The target is a Sel1 repeat family protein from Gammaproteobacteria.

Target sequence: MESFSVELWLPLATAGDSQARFNLGKIFSSGLGVNQDYEHAIYWFQLAAEQGHDDSQFNLGWLYHLGLGGYKDIQKASEWYLKAAEQGHAEAQFHLGRLYAFSDLRNDAFAVEWFLSAAKQGHDSAQFKLGWMYHLGLGVEKSDKQAFNWFILAAEQDHAGAQASLGEMYKHGWGVEQDDAAAQKWFSRSQLMP

Starting minibinder sequence: SRKRTRADDERAERALLAGVDRAHAKYQSLLANARSTREKIKYVTWFFDILDMLTSIHQAATESNYVHEKVRRLQAEASILLFKLTQ

Backbone model:
């Protein structure tokens, strides 16, 4: 009974359980065992998000960001991401940082602040973005030493862009003492060499 | 082993791959037509943003070894290029 998951959660969600509401939102947004239905997904996510459920706030922001269900709205996306991000939701912090770095809402200082919050929680793409923000001096004072430190953390999580970046930094001595053997090791891990 | 959402997973993987291929092609065109090093830097950083967005949209599909490996390769190549542009 693949559609029984709606029947499982519906009574709890109707009674106000925010986790059950989130679960229904995920079921409808993914089309898992039911036809995909972003309008129903938004309905259930909205109810849970208004109760402070952070994953629901993130997913609602994501639906507005992408315009799924016909509700594209970058401003609403940022507002819902912000609510989740303030609760420590790392993925929301990362995506809020992206909006500040690469959209019409551009503010590099805000992007750094939110990427930093996600990166401190171990979010590898946020650590990678911080590495570049320090290398380029965007929203922070340029520092290859800081870029290296953030790229290391992402690279240890198998982030290929960070691994290739470490390869270049070791090869040329940027932010770290030059070391051709270390450079080759990191290039190899990034799968640039078969 | 078969999953209940196999058709949905295959559709998501195909959509992710198509998105990555379109973004890559646009990135290459932007680089070829770039008028300055500063424009190239902007296009590489845009490409990082697009790849991050596509993998976030299709998180389930990023479990595919083929598309995952392709995204990893593109990230690594773009990183090396960005360093060369910012020397």
């Amino acid at each position: 009974m693949e559609s029984f998951s709606v029947e499982l959660w519906l009574p709890l969600a109707t009674a106000g359980d925010s986790q059950a509401r989130f679960n229904l939102g995920k079921i409808f947004s993914s089309g898992l065992g039911v036809n995909q239905d972003y309008e129903h997904a938004i309905y259930w996510f909205q109810l849970a998000a208004e109760q402070g459920h952070d994953d629901s706030q993130f997913n609602l922001g994501w639906l507005y960001h992408l315009g799924l269900g016909g509700y594209k709205d970058i401003q609403k996306a940022s507002e819902w991401y912000l609510k989740a991000a303030e609760q420590g939701h790392a993925e929301a912090q990362f995506h809020l940082g992206r909006l500040y770095a690469f959209s019409d809402l551009r503010n590099d200082a805000f992007a750094v602040e939110w990427f930093l919050s996600a990166a401190k929680q171990g979010h590898d793409s946020a650590q990678f973005k911080l590495g570049w923000m320090y290398h380029l001096g965007l929203g922070v004072e340029k520092s290859d030493k800081q870029a290296f430190n953030w790229f290391i953390l992402a690279a240890e999580q198998d982030h290929a862009g960070a691994q290739a970046s470490l390869g270049e930094m070791y090869k040329h001595g940027w932010g770290v003492e030059q070391d051709d053997a270390a450079a080759q090791k990191w290039f190899s891990r990034s799968q640039l060499m078969p | 082993s078969r999953k209940r959402t196999r058709a949905d997973d295959e559709r998501a993987e195909r959509a992710l791959l198509a998105g990555v291929d379109r973004a890559h092609a646009k990135y290459q065109s932007l680089l070829a037509n770039a008028r300055s090093t500063r424009e190239k830097i902007k296009y590489v950083t845009w490409f990082f943003d697009i790849l991050d967005m596509l993998t976030s949209i299709h998180q389930a599909a990023t479990e595919s070894n083929y598309v995952h490996e392709k995204v990893r390769r593109l990230q690594a190549e773009a990183s090396i290029l960005l360093f060369k542009l910012t020397q």

All structures and binding effects here are computed rather than measured, so they may be mistaken.

The first trial applies D8M/L82W to the starting design, the initial baseline. The binder's Asp8, in helix 1, has no lasting target contact, while Leu82, in helix 3, rests against the target's Trp132. If this pair is introduced, the predicted verdict for binding is impairment. No reliable pose emerges. Tryptophan may be too bulky beside Trp132, but the two edits are not tested separately.

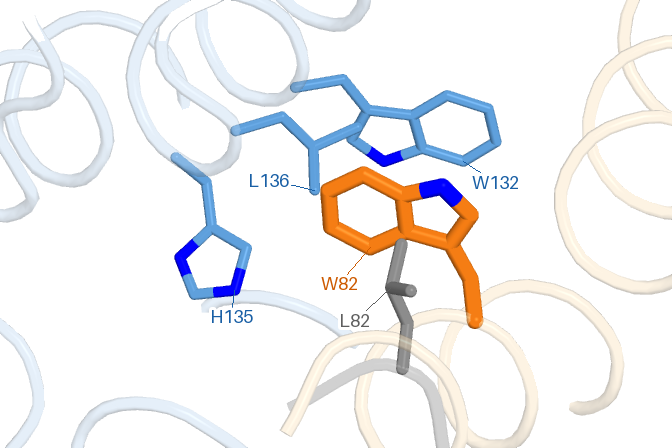
L82W is shown with the old side chain gray, the new one orange, and target residues Trp132, His135 and Leu136 blue. These views use one predicted model apiece and draw its polar contacts as dashes; the text follows the consensus of the predictions, so the two can differ.

Trial 2, I80K, changes a helix 3 isoleucine that nestles against the target's Ala164, Glu168 and Phe187. Given this edit, the variant is expected to fall short of the baseline. Its contacts are uncertain, but a charged lysine probably suits this largely nonpolar patch poorly, even with a glutamate nearby.

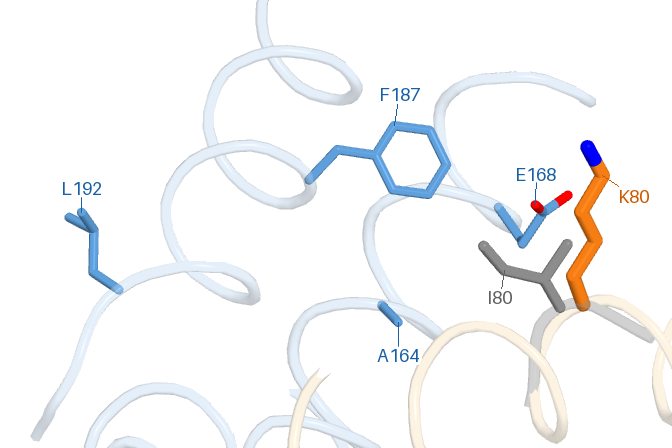
I80K is shown with target residues Ala164, Glu168, Phe187 and Leu192.

Trial 3 is D49V/I80V/Q87L. Besides Ile80, it alters Asp49 in helix 2, which forms a salt bridge with target Arg98 and touches Phe102, and the binder's terminal Gln87, which lies against target Trp174. This variant is predicted to bind less tightly than the baseline. It cannot be placed with confidence. Losing the salt bridge and shortening the side chain at position 80 are both plausible costs.

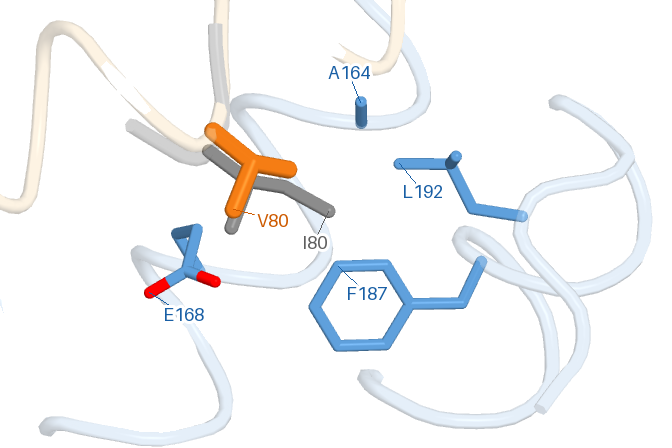
I80V appears beside target residues Ala164, Glu168, Phe187 and Leu192.

Trial 4, D49T/F83I, edits the same aspartate along with Phe83 in helix 3, whose ring sits among the target's Trp132, His135, Ser165, Glu168, Met169 and Trp174. If both edits are made, the computed result is weaker binding. The pose is unresolved, and either edit could be responsible: threonine has no charge to offer Arg98, and isoleucine puts a branched shape where a flat ring was.

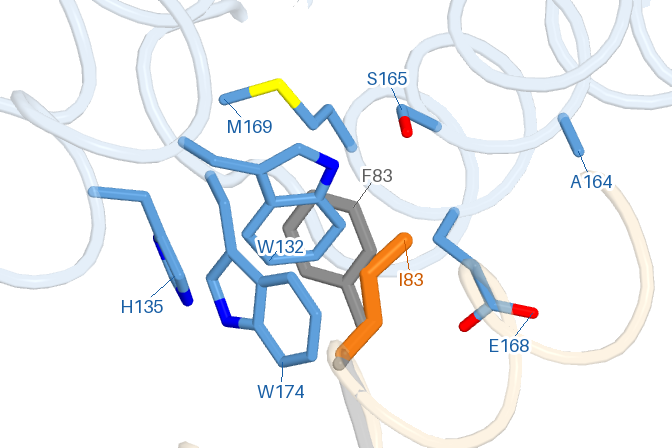
F83I, laid onto the earlier design's pose, is shown among target residues including Trp132, His135 and Trp174.

Trial 5 is D52N. In helix 2, Asp52 touches the target's Phe94 and makes a salt bridge with its Lys129. Given this edit, the variant is expected to trail the baseline. No dependable contacts can be read, but asparagine keeps nearly the same shape while dropping the charge, which suggests that the pairing with Lys129 matters.

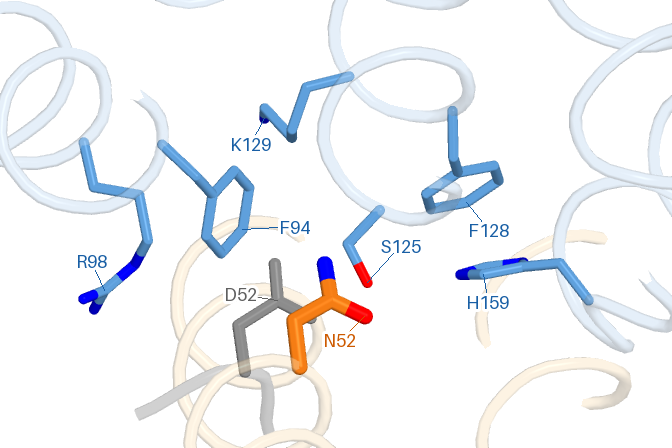
D52N is shown with target residues including Phe94, Ser125 and Lys129.

Trial 6, T45L, replaces a helix 2 threonine that only grazes the target's Phe102. This variant is predicted to bind far more tightly than the baseline. Leu45 settles against both Phe102 and Leu136 of the target, so a longer, nonpolar side chain appears to cover a hydrophobic patch that threonine hardly reaches. Leucine also tends to favor helices. T45L is carried forward.

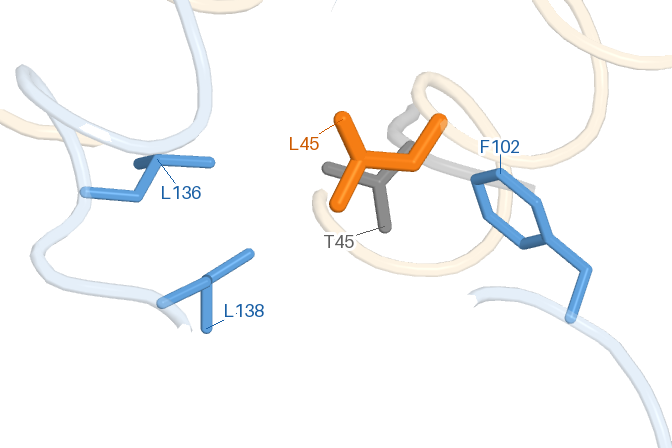
T45L appears with target residues Phe102, Leu136 and Leu138.

Trial 7 makes two helix 2 edits, I50Q/M53E. Ile50 has no stable target contact, and in the current baseline Met53 leans on target Leu66. If the pair is introduced, the predicted verdict is improvement. Glu53 keeps the Leu66 contact and adds a salt bridge to target Arg98, while Gln50 stays out of the interface. The new charge pair is a plausible reason, although neither edit is isolated. Both join the baseline.

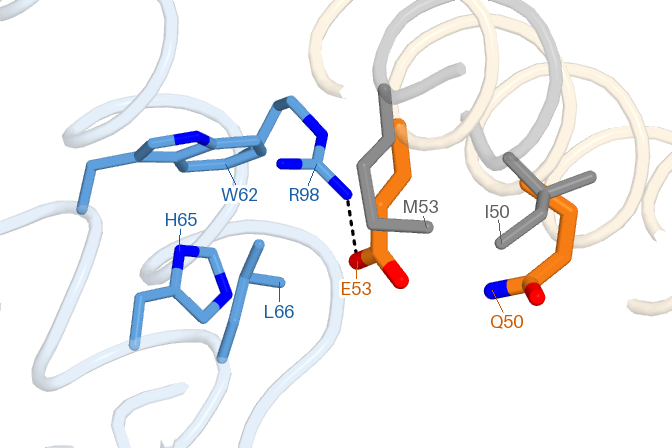
I50Q/M53E is shown with target residues Trp62, His65, Leu66 and Arg98.

Trial 8, L81Y, changes a helix 3 leucine with no consistent partner on the target. Given this edit, the variant is expected to roughly equal the baseline. Tyrosine finds no partner either, which probably explains the tolerance, and the edit is not adopted here.

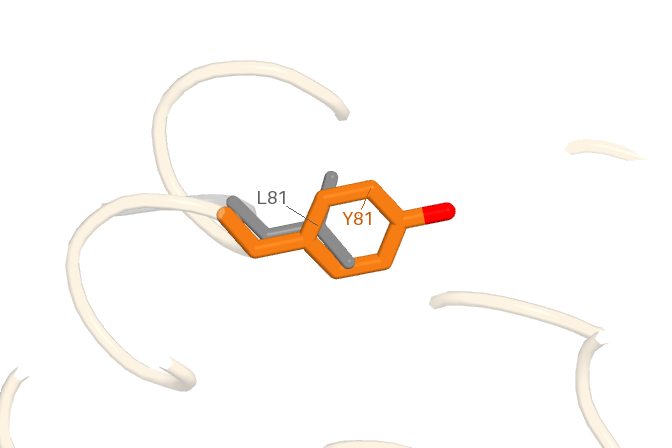
L81Y is shown with no target residue near enough to draw.

Trial 9, E53D, shortens the binder glutamate that touches target Leu66 and pairs with Arg98. The variant is modelled as binding less tightly than the baseline. Asp53 keeps the salt bridge but loses Leu66, while the binder's Asp49 gains packing against Arg98. Charge alone seems insufficient: glutamate's extra methylene probably lets one side chain serve both partners. Glu53 stays.

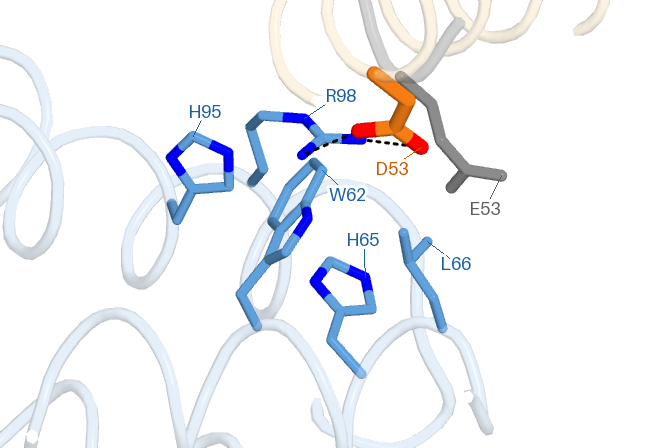
E53D appears among target residues including Leu66, His95 and Arg98.

Trial 10 is K3T, in the loop at the binder's N terminus, where Lys3 makes no sustained target contact. If it is introduced, the forecast for binding is essentially no change. Thr3 is just as uninvolved, and the baseline stands.

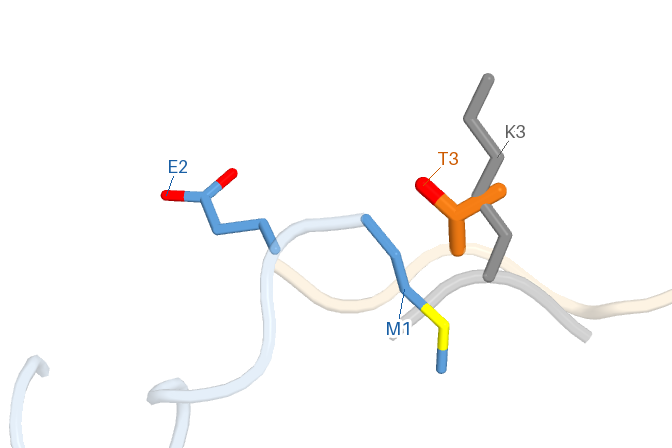
K3T is shown with target residues Met1 and Glu2.

Trial 11 is L45I/F48I/F83E. The binder's Leu45 covers target Phe102 and Leu136, its helix 2 neighbor Phe48 meets target Phe128 and Trp132, and its Phe83 fills the pocket lined by Trp132 and Trp174. Given these edits, the variant is expected to fall far short of the baseline. No trustworthy pose is found. Reshaping two hydrophobic contacts and placing an acid near target Glu168 could each contribute.

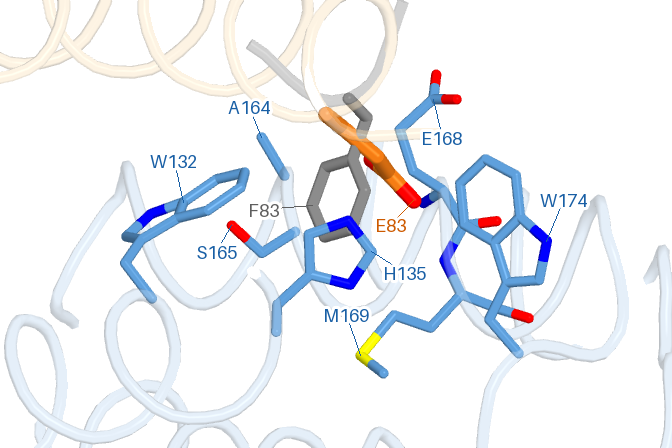
F83E, laid onto the earlier design's pose, appears with target residues including Trp132, Glu168 and Trp174.

Trial 12, E69L, replaces a helix 3 glutamate that does not steadily engage the target. This variant is predicted to bind about as tightly as the baseline. Leu69 does reach target Met193, but an added contact need not bring a gain, and the edit is set aside.

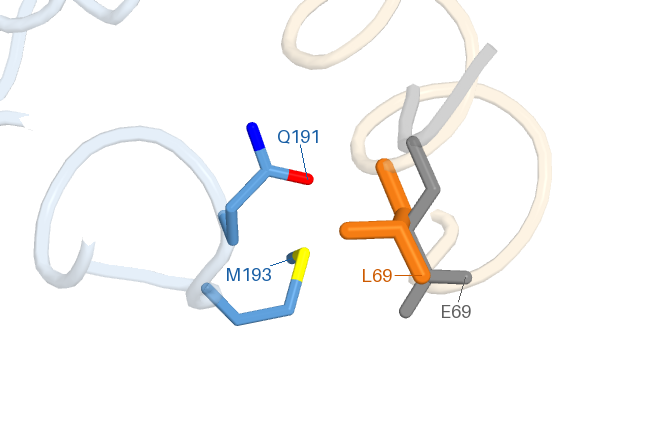
E69L is shown beside target residues Gln191 and Met193.

Trial 13, I41M/F83D, changes Ile41 in helix 2, which brushes target Leu136, together with the binder's pocket-filling Phe83. If both are introduced, the predicted verdict is severe impairment. The binding geometry is uncertain and I41M may share the blame, but the parallel with F83E suggests that a negative charge fares badly among the target's aromatic rings and next to its Glu168.

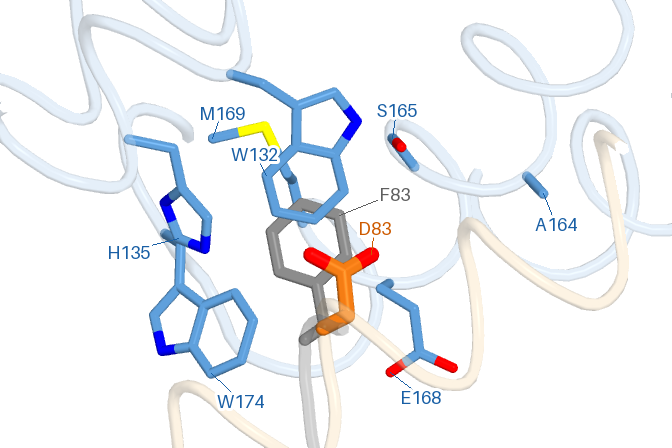
F83D appears among target residues including Trp132, His135, Glu168 and Trp174.

Trial 14, R22A, trims a helix 1 arginine that has no regular contact with the target. Given this edit, the variant is expected to be about level with the baseline. Ala22 also lies outside the interface, so there is apparently little to gain or lose, and Arg22 is retained.

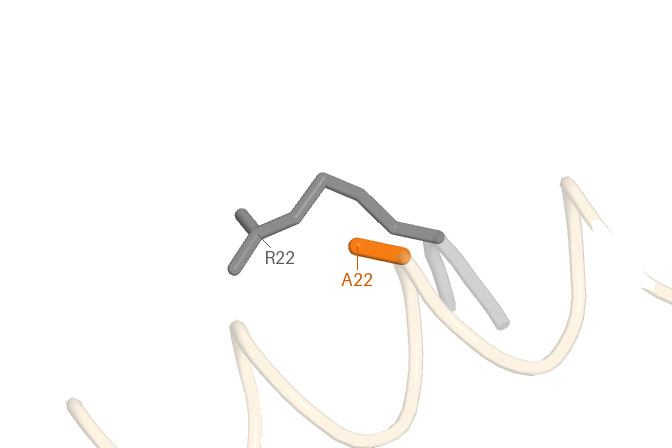
R22A is shown without target residues, as none lies close by.

Trial 15, E69N/F83G, combines edits at the binder's unengaged Glu69 and its closely surrounded Phe83. This variant is predicted to bind about as tightly as the baseline, which is kept. Gly83 only skims the pocket, and Asn69 reaches target Met193. Elsewhere, binder Arg4 gains target Leu32, binder Ser79 gains target Ala164, and binder Gln87 trades target Trp174 for His172. The binder's Phe48 and Ile80 lose target Trp132 and Glu168, respectively. These shifts may offset the missing ring, though the contacts do not clearly explain the result.

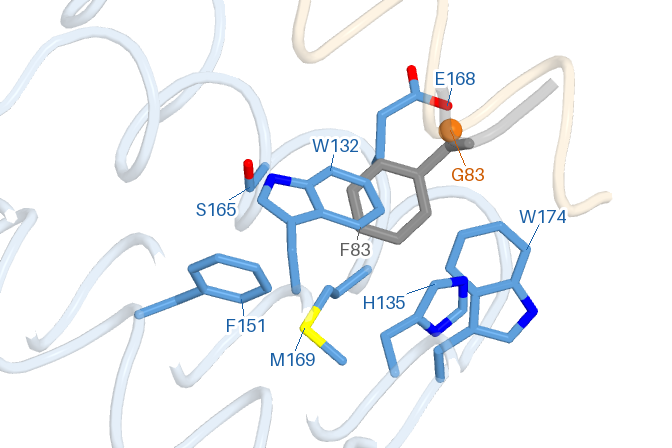
F83G is shown with target residues including Trp132, Phe151, Glu168 and Trp174.

Trial 16 is R38E/E69P/L81Y. Arg38 lies in helix 2, Glu69 and Leu81 lie in helix 3, and none holds a persistent target contact. If all three edits are introduced, the computed verdict is improvement, and they enter the baseline. Only Pro69 touches the target, at Met193, while hydrogen bonds from binder Asp52 to target Ser125 and from binder Arg72 to target Gln163 disappear. The contacts do not account for the gain, since Leu69 also reaches Met193 without benefit and L81Y alone is neutral. Proline's rigidity or the charge reversal at position 38 might help, but neither is tested alone.

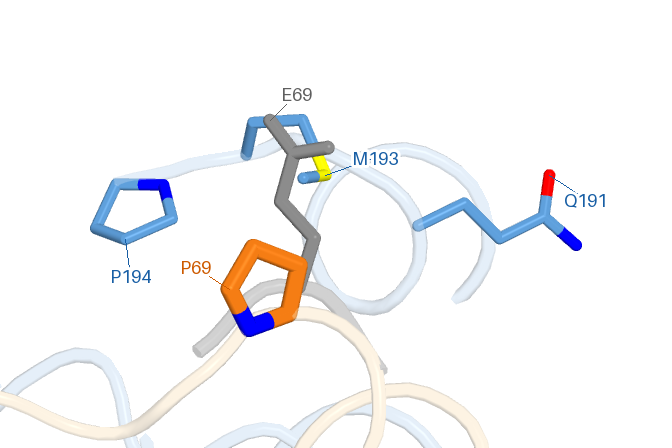
E69P appears with target residues Gln191, Met193 and Pro194.

Trial 17 is F48V/R72W. The binder's Phe48 lies against target Phe128 and Trp132. Its Arg72, in helix 3, forms a salt bridge with target Asp158, hydrogen bonds to the target backbone at Asp158 and Leu192, and touches Ala160 and Pro194. Given these edits, the variant is expected to bind far more weakly than the baseline. Val48 retains only Phe128, Trp72 rests on target Asp158, Ala160 and Gln191 without arginine's polar bonds, and binder Ser56 loses target Trp62. Both the lost polar network and the reduced aromatic packing may contribute.

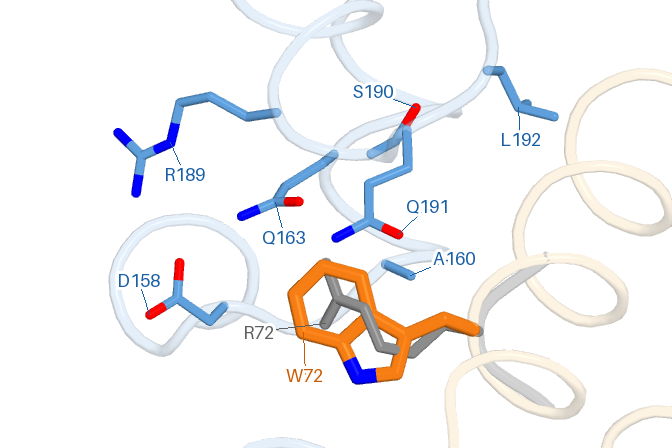
R72W is shown among target residues including Asp158, Ala160, Gln191 and Leu192.

The best design overall carries R38E/T45L/I50Q/M53E/E69P/L81Y. It is predicted to bind far better than the start, and its interface is modelled with confidence.

Final sequence: SRKRTRADDERAERALLAGVDRAHAKYQSLLANARSTEEKIKYVLWFFDQLDELTSIHQAATESNYVHPKVRRLQAEASIYLFKLTQ

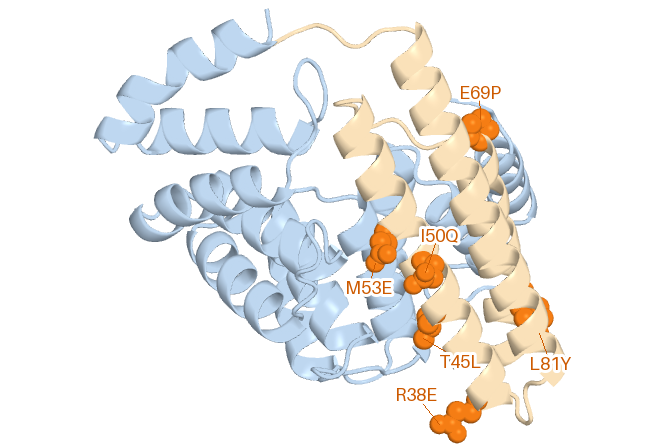
The final complex is shown with the target pale blue, the binder pale orange, and side chains that differ from the start as orange spheres.

Against this target, the predictions favor a binder that combines hydrophobic packing with well-placed charges along helices 2 and 3. In helix 2, the clearest preference is for leucine at position 45, against target Phe102 and Leu136. Single edits also support aspartate at 52 for target Lys129, and glutamate at 53, long enough to reach both target Leu66 and Arg98. The binder's Asp49, also paired with Arg98, and its aromatic Phe48 look worth keeping, although that evidence comes from combined edits.

In helix 3, the predictions favor nonpolar isoleucine at 80 and, again from combined edits, leucine at 82 and arginine at 72 for the target's Asp158 and nearby backbone. Phenylalanine at 83 fills the pocket by target Trp132 and Trp174, yet glycine is tolerated alongside E69N, so an unsuitable occupant may cost more than a vacancy. Binder positions 3, 22 and 81 appear permissive. The models argue against acids at 83, lysine at 80, neutralizing or shortening the helix 2 acids at the interface, and combinations that shrink Phe48 or remove the polar bonds of Arg72.